A glutamate, set in a strand beside a patch of greasy side chains, is the most distinctive residue of this site. It belongs to the target, a PTS EIIA type-1 domain-containing protein from Oscillospiraceae. The binder was a nanobody, numbered here sequentially rather than by an antibody scheme. Every structure and binding outcome below came from computation, with nothing measured.

Target: MNEKSNQLLSPLSGTVVPLEQVSDPVFSTNILGRGFAIKPESGKLCSPAECIVESISDTKHAYVLKTKQGLEMLIHVGLETVYLKGKPFNCAVKSGDKVKAGDLICEIDLDMIKEAGADTIVPITFPKIPGDSKIEINYGKVKTGDEVMYIEEKKKLPDFKILKKLGIK

Starting nanobody: EVQLVESGGGLVQPGGSLRLSCVGSGRFYYVIAWGWYRQAPGQEPEFLARISLPDNTDYADSVKGRFTISRDLAKSTVYLQMDYLKPEDTAVYYCNAKSVLFPPGAWGQGTQVTVSS

This is the structural model for those sequences.
Amino acid sequence: MNEKSNQLLSPLSGTVVPLEQVSDPVFSTNILGRGFAIKPESGKLCSPAECIVESISDTKHAYVLKTKQGLEMLIHVGLETVYLKGKPFNCAVKSGDKVKAGDLICEIDLDMIKEAGADTIVPITFPKIPGDSKIEINYGKVKTGDEVMYIEEKKKLPDFKILKKLGIK
Amino acid sequence: EVQLVESGGGLVQPGGSLRLSCVGSGRFYYVIAWGWYRQAPGQEPEFLARISLPDNTDYADSVKGRFTISRDLAKSTVYLQMDYLKPEDTAVYYCNAKSVLFPPGAWGQGTQVTVSS
């Protein structure tokens, strides 16, 4: 299990649902890639894998992580939460950091998000996964660290030069 | 961050056409909306057009029917086709981008469009 390079652990405790249940069509229509969303029960956001933290939004509501194998993901905490100006988020990492699976990324004040009238749902999307790659997602109740997603690894990865030509980064 | 570079401006006669380009680089993948604005000397900036994912467009009344926004995601490029140009269209034209990661307001340096005989 731990030897599968494309296995991701749940970054949150809660309920894993299809992206189609996210009310914002930027996520629900797969514009930012395939993936899943988590309705969180706990505000401890942890890394789903061994990653480099590629980017963090100024308000700490969105994170881009990249695994050793080059899998890039966007973790977006809540909907419309940029307007909370970072108040719910206690970020534990900086851009460029290396993190291990399960390391704390951010402590989220879920009650503050709810009191502001914003949705706490957390879309997790993978904009650079080729459309012909198989993704398996474990929907339903999860705890942080449970297996949540597996991506079938191709025997030989596409040439990165070709991927750049296609605008996939 | 997203980096934006406008081009395609220049001198054109009234009634002519120009096509502006805005080439994006960096974290272009996370950009979900692009807009065109212009500013003439001594004037407030004016919104012209916006294209949002997946393919929603919006235009200011002043340019509707004459200007067309489009994009080519494979080239990381957004275009503004400007037809039936008038002297009143003389301005510096700016491209803008909205991202899920960064605040709105990523802007290029602008490209000058001058409409005169």

That glutamate is the target's Glu72, and at the start it met Arg27 and Tyr30 of the binder's CDR1. CDR2 lay against the target's Ile31, while CDR3 covered its Leu32, Ala62 and Val64. Each step was compared with the parent, meaning the best design up to then.

## Step 1: Arg27 and Tyr29

With Arg27 to Asp and Tyr29 to Ala in CDR1, the binder was expected to bind more tightly. Arg27 had formed salt bridges with the target's Glu54 and Glu72. Asp27 paired with the target's Lys128 instead, despite sitting near the like charge of Glu72. Ala29 still touched the target's Pro127 and Lys128, suggesting the ring was dispensable. Both substitutions were kept, though their contributions could not be separated.

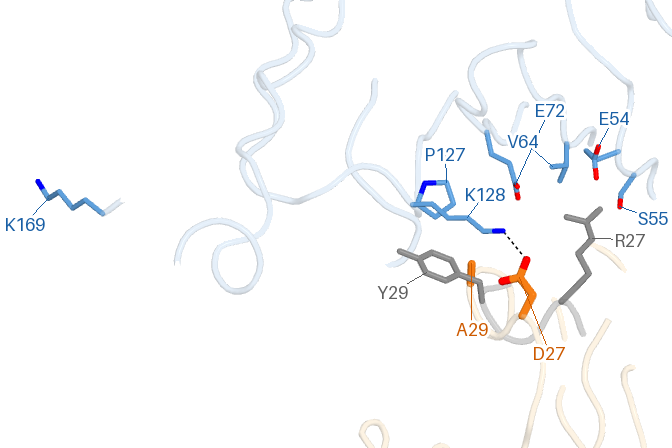
Arg27 to Asp and Tyr29 to Ala (old side chains gray, new orange) near target Glu54, Glu72, Pro127 and Lys128 (blue). Here and below, any dashes link polar atoms that lie close in one sampled model; some don't hold up in repeat predictions, and the text doesn't count them.

## Step 2: Leu53, Lys98 and Pro104

The variant with Leu53 to Phe, Lys98 to Glu and Pro104 to Tyr showed improved predicted binding. In CDR2, Phe53 rested on the target's Ile31, as leucine had. Neither CDR3 position made steady contact before or after, although the binder's Tyr30 now also packed against the target's Glu72. The contacts left the gain largely unexplained. All three were carried forward.

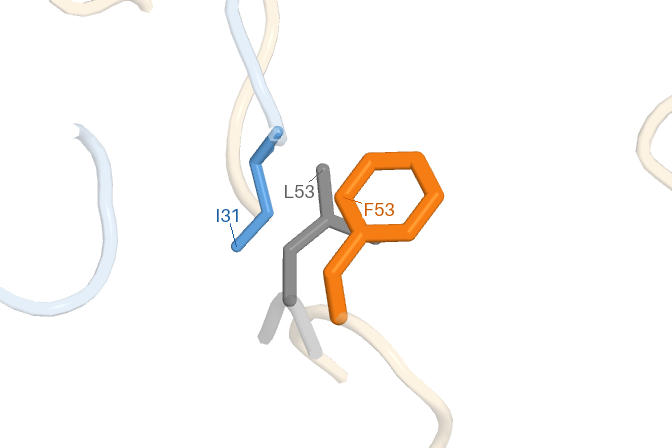
Leu53 to Phe beside target Ile31.

## Step 3: Tyr30, Val100 and Leu101

Tyr30 to Phe, Val100 to Ile and Leu101 to Trp produced far looser predicted binding than the parent. No reliable binding mode emerged. Phenylalanine lacks the hydroxyl that probably made Tyr30's hydrogen bond to the target's Glu72. Tryptophan may also have been too large where Leu101 met the target's Ser57, Ala62 and Val64. The parent stayed.

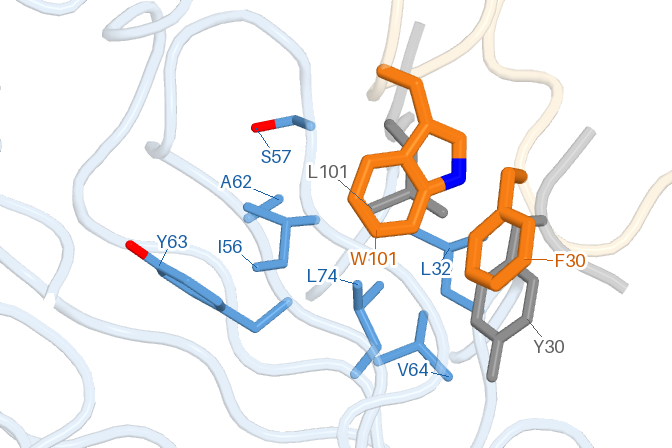
Leu101 to Trp and Tyr30 to Phe among target Leu32, Ser57, Ala62, Val64 and Leu74.

## Step 4: Ala29, Tyr30 and Ile32

What Ala29 to Ser, Tyr30 to Ser and Ile32 to Leu did to modelled binding was weaken it sharply. The binder's placement became uncertain. Serine is far too short to replace the Tyr30 ring over the target's Val64, Leu74 and Pro127, a plausible cause, though the other two substitutions also altered contacting residues. None was kept.

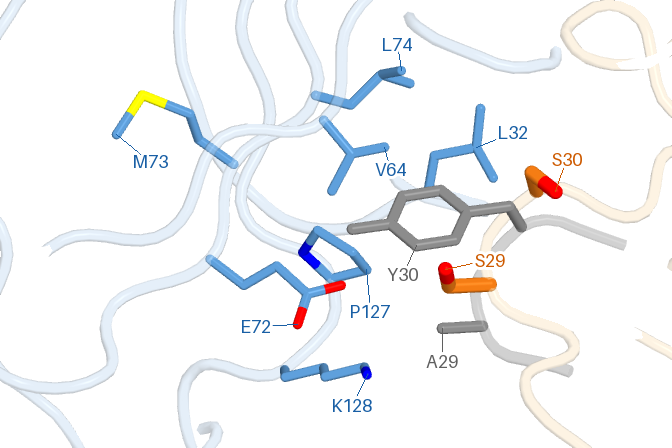
Tyr30 to Ser and Ala29 to Ser, laid onto the parent's pose, near target Val64, Glu72, Leu74 and Pro127.

## Step 5: Leu101, Phe102 and Pro103

In CDR3, Leu101 to Ala, Phe102 to Glu and Pro103 to Leu boosted predicted binding. The pose shifted. Position 101 left the target's Ser57, Ala62 and Val64 for its His61, and position 103 left Val82 to lie along Ser55, Ile56 and Ser57. The binder's Tyr104 reached the target's Ser55, while Tyr30 lost touch with Leu74.

Phe102 had rested on the target's Ser57 and Asp58, whereas Glu102 put a like charge near Asp58. The reseated loop perhaps outweighed that repulsion. This variant became the parent.

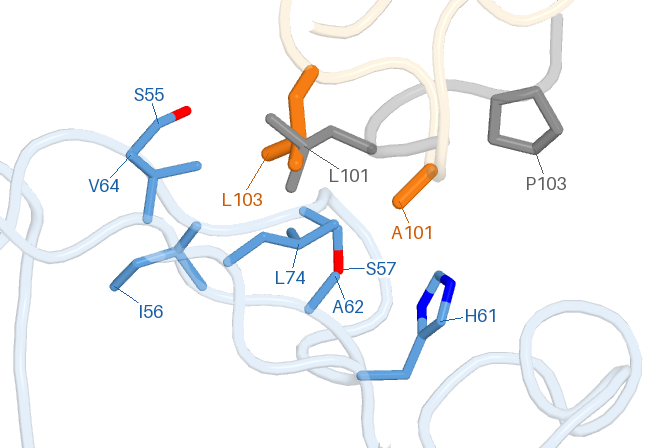
Leu101 to Ala and Pro103 to Leu by target Ser55, Ile56, Ser57 and His61.

## Step 6: Val31 and Pro54

With Val31 to Ile in CDR1 and Pro54 to Leu in CDR2, tighter binding was predicted. The binder's Val31 had only grazed the target's Ile31, and its replacement made no steady contact. Pro54 had no lasting partner in the parent, but Leu54 reached the target's Pro25. That nonpolar contact is the likelier explanation, although it was not tested alone. Both were kept.

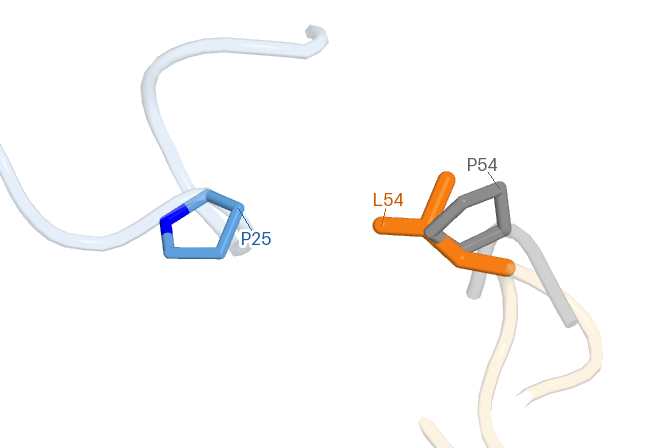
Pro54 to Leu beside target Pro25.

## Step 7: Asp27 and Ile31

The variant carrying Asp27 to Ile and Ile31 to Lys showed greatly reduced predicted binding. It had no dependable pose. Isoleucine could not maintain the salt bridge to the target's Lys128. The binder's position 31 had lacked steady contact, but a lysine there might have disturbed CDR1. Both were dropped.

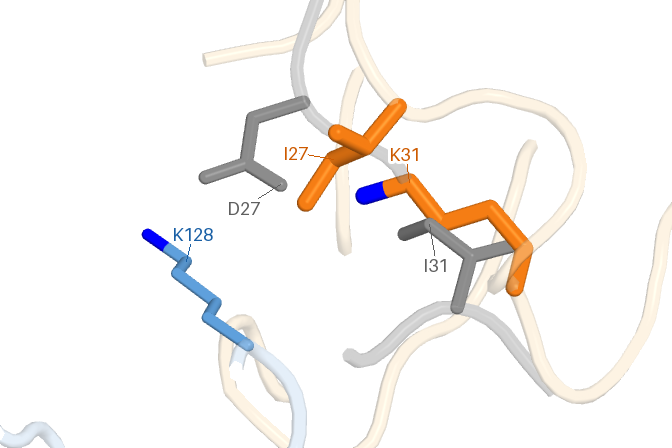
Asp27 to Ile and Ile31 to Lys, laid onto the parent's pose, with target Lys128.

## Step 8: Tyr30, Leu103 and Tyr104

Against the parent, Tyr30 to Gln, Leu103 to Val and Tyr104 to Arg gave much looser modelled binding. The complex could not be placed confidently. Glutamine can donate a hydrogen bond, but has no ring to cover the target's Val64 and Pro127. Tyr104, by then on the target's Ser55 and Val64, lost its ring too, and valine shortened the side chain facing Ser57. The parent stood.

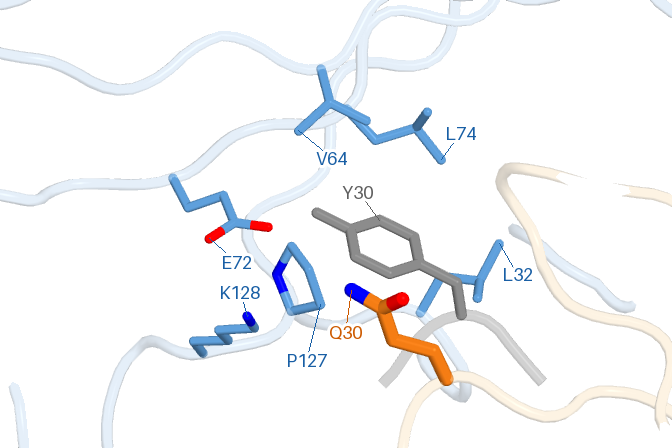
Tyr30 to Gln, laid onto the parent's pose, near target Val64, Glu72 and Pro127.

## Step 9: Tyr30, Ala101 and Tyr104

The effect of Tyr30 to Arg, Ala101 to Ser and Tyr104 to Arg was to weaken predicted binding severely. No trustworthy arrangement appeared. Arg30 might in principle have paired with the target's Glu72, but both arginines replaced rings lying on its nonpolar Val64, probably a poor home for charge. Ser101 added polarity beside the target's His61. The variant was discarded.

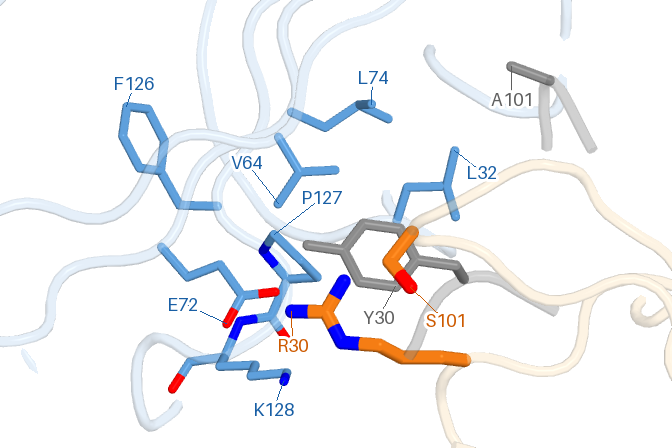
Tyr30 to Arg and Ala101 to Ser, laid onto the parent's pose, with target Val64, Glu72 and Pro127.

## Step 10: Tyr30, Phe53 and Val100

In this binder, Tyr30 to Phe, Phe53 to Tyr and Val100 to Met greatly reduced computed binding. The pose was left unresolved. As in step 3, position 30 kept its ring and lost its hydroxyl, hinting that the bond to the target's Glu72 mattered. Both steps also enlarged Val100, however, which sat against the target's Leu32 and Leu74, so crowding could serve as an explanation too. Nothing was kept.

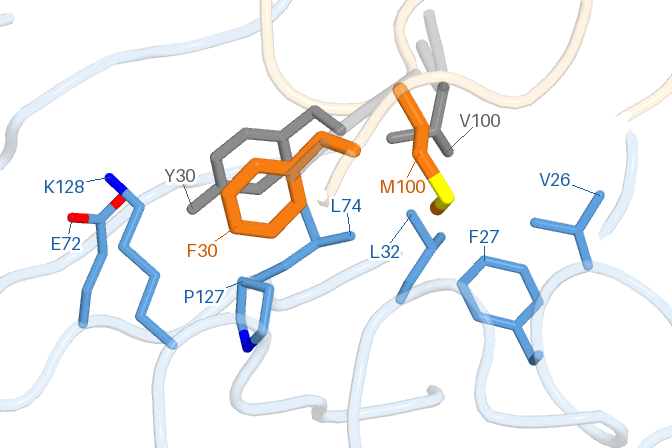
Tyr30 to Phe and Val100 to Met, laid onto the parent's pose, near target Leu32, Glu72 and Leu74.

## Step 11: Asp27, Val100 and Leu103

With Asp27 to Val, Val100 to Ile and Leu103 to Ile, the binder was expected to bind far less tightly. It found no convincing position. The isoleucines were conservative substitutions, though their shapes may have fitted poorly against the target's Leu32, Leu74 and Ser57. As in step 7, the charge partner for the target's Lys128 was gone. The parent remained.

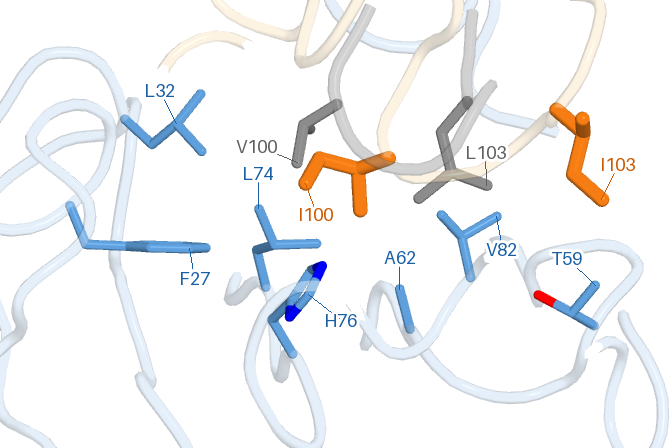
Val100 to Ile and Leu103 to Ile near target Leu32, Ala62, Leu74 and His76.

## Step 12: Ile31, Phe53 and Leu103

The Ile31 to Pro, Phe53 to Met and Leu103 to Trp variant showed much poorer predicted binding. Its orientation was uncertain. Proline could have bent the CDR1 backbone right beside Tyr30, and tryptophan may have overfilled the space by the target's Ser57. Phe53 had only brushed the target's Ile31, leaving little direct contact to lose. These were set aside.

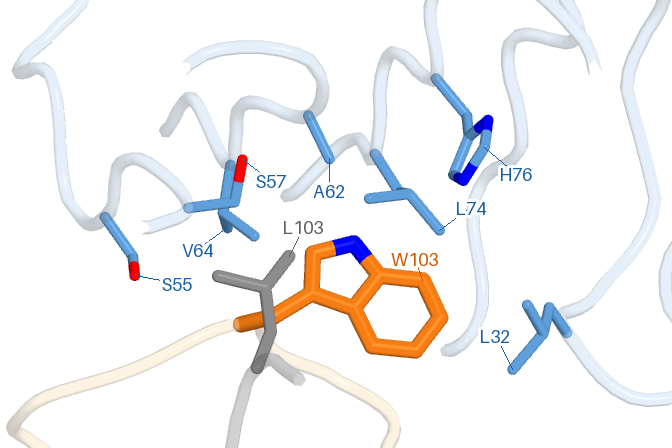
Leu103 to Trp among target Ser55, Ser57, Ala62 and Val64.

## Step 13: Ala29, Phe53 and Tyr104

Compared with the parent, Ala29 to Trp, Phe53 to His and Tyr104 to Gln produced far weaker predicted binding. No pose was well supported. Tryptophan added bulk against the target's Pro127 and Lys128, although the starting design had accommodated tyrosine there. Gln104 gave up the ring on the target's Ser55 and Val64, which may have mattered as much. None was retained.

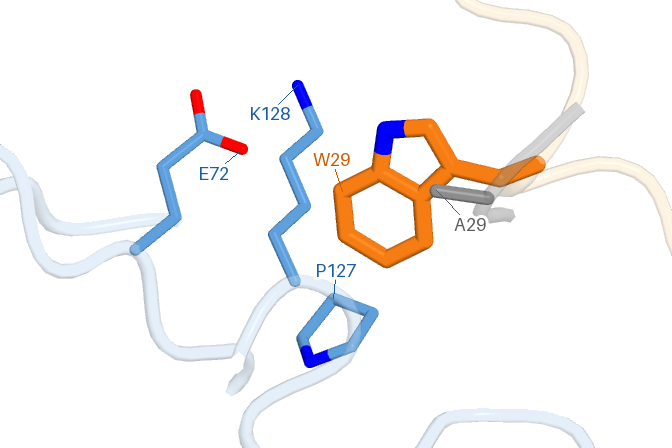
Ala29 to Trp near target Glu72, Pro127 and Lys128.

## Step 14: Ile32 and Phe53

What Ile32 to Phe and Phe53 to Met did to predicted binding was weaken it greatly. The modelling did not settle on a placement. The binder's Ile32 had nestled against the target's Val26 and Leu32, where a rigid ring may not fit. Met53 was also present in step 12, so it could not be cleared. The parent was unchanged.

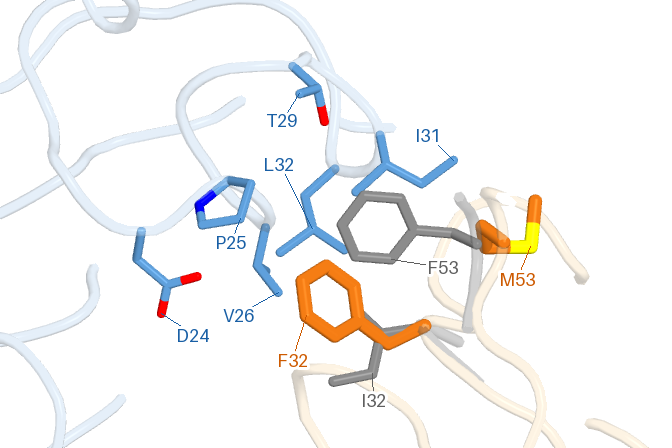
Ile32 to Phe and Phe53 to Met, laid onto the parent's pose, by target Val26, Ile31 and Leu32.

## Step 15: Phe53, Leu54 and Leu103

Phe53 to Tyr, Leu54 to Tyr and Leu103 to Tyr sharply reduced predicted binding. Here a pose survived. Tyr53 lay on the target's Ile31, and Tyr54 left Pro25 for the target's Thr29 and Ile31, hydrogen bonding to the Thr29 backbone. Tyr103 only skimmed the target's Ser55, while the binder's Glu102 picked up Ser57. Losing the leucine contacts may have hurt, but the contacts hardly explained so large a drop. The variant was not kept.

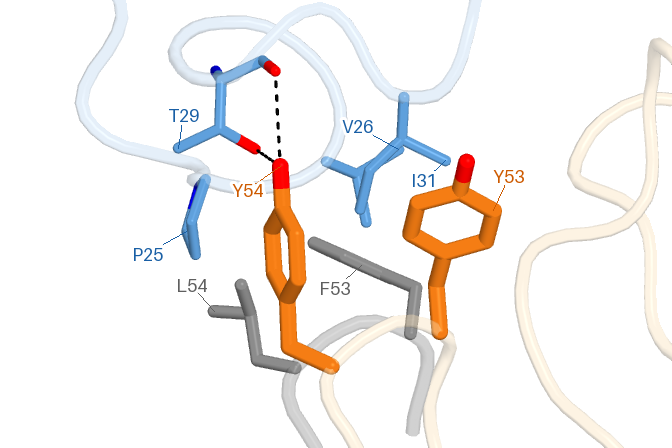
Leu54 to Tyr and Phe53 to Tyr near target Pro25, Thr29 and Ile31.

## Step 16: Tyr30 and Leu54

With Tyr30 to Asp and Leu54 to Phe, much weaker binding was expected. No credible pose remained. Aspartate removed the ring and brought a negative charge toward the target's Glu72, probably a double penalty. Phe54 also replaced the leucine on the target's Pro25. Neither was carried forward.

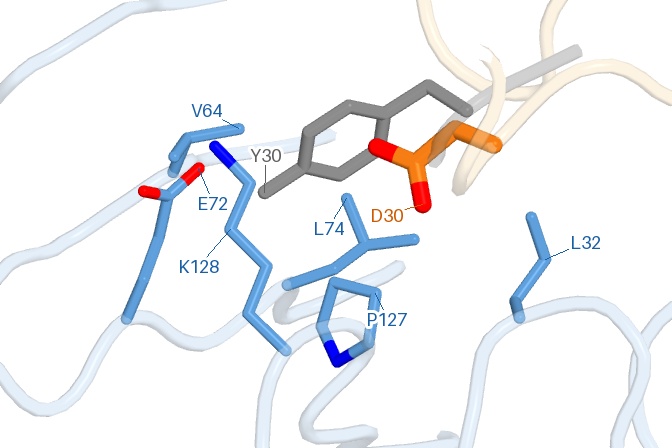
Tyr30 to Asp, laid onto the parent's pose, near target Val64, Glu72 and Pro127.

## What the predictions favored

The best design came from step 6 and combined the substitutions of steps 1, 2, 5 and 6. It was predicted to bind far better than the start, with moderate confidence in its interface.

Final nanobody: EVQLVESGGGLVQPGGSLRLSCVGSGDFAYIIAWGWYRQAPGQEPEFLARISFLDNTDYADSVKGRFTISRDLAKSTVYLQMDYLKPEDTAVYYCNAESVAELYGAWGQGTQVTVSS

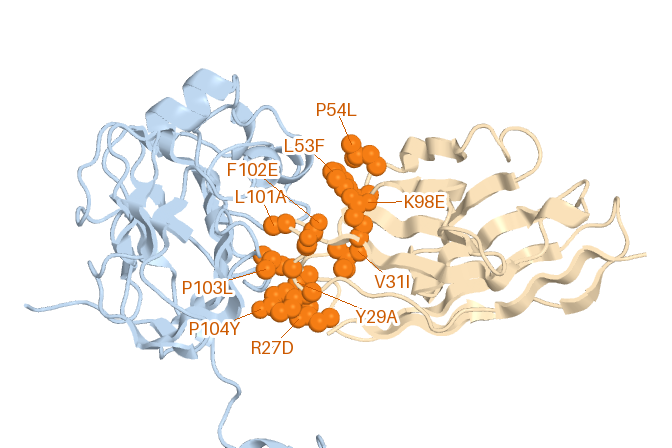
The final complex, with the target pale blue, the binder pale orange and side chains that differ from the start as orange spheres.

No substitution was tested alone, so these preferences are inferences. In CDR1, the predictions favored Tyr30, covering the target's Val64 and Pro127 and hydrogen bonding to Glu72. Every variant replacing it fared far worse. They also favored an acid at 27 for the target's Lys128, with alanine sufficient at 29.

The target's nonpolar patches appeared to suit aliphatic side chains: binder Ile32 on Val26 and Leu32, Val100 on Leu32 and Leu74, and Leu54 on Pro25. In CDR3, the favored set was Ala101 by the target's His61, Leu103 on Ser57, and Tyr104 over Ser55 and Val64. Glu102 came with an improvement but sat near the target's Asp58, so it is no evidence that an acid belongs there.

The predictions argued against replacing either Tyr30 or Tyr104, putting a greasy residue at 27, enlarging Val100, and forcing aromatic rings into binder positions 32, 54 or 103.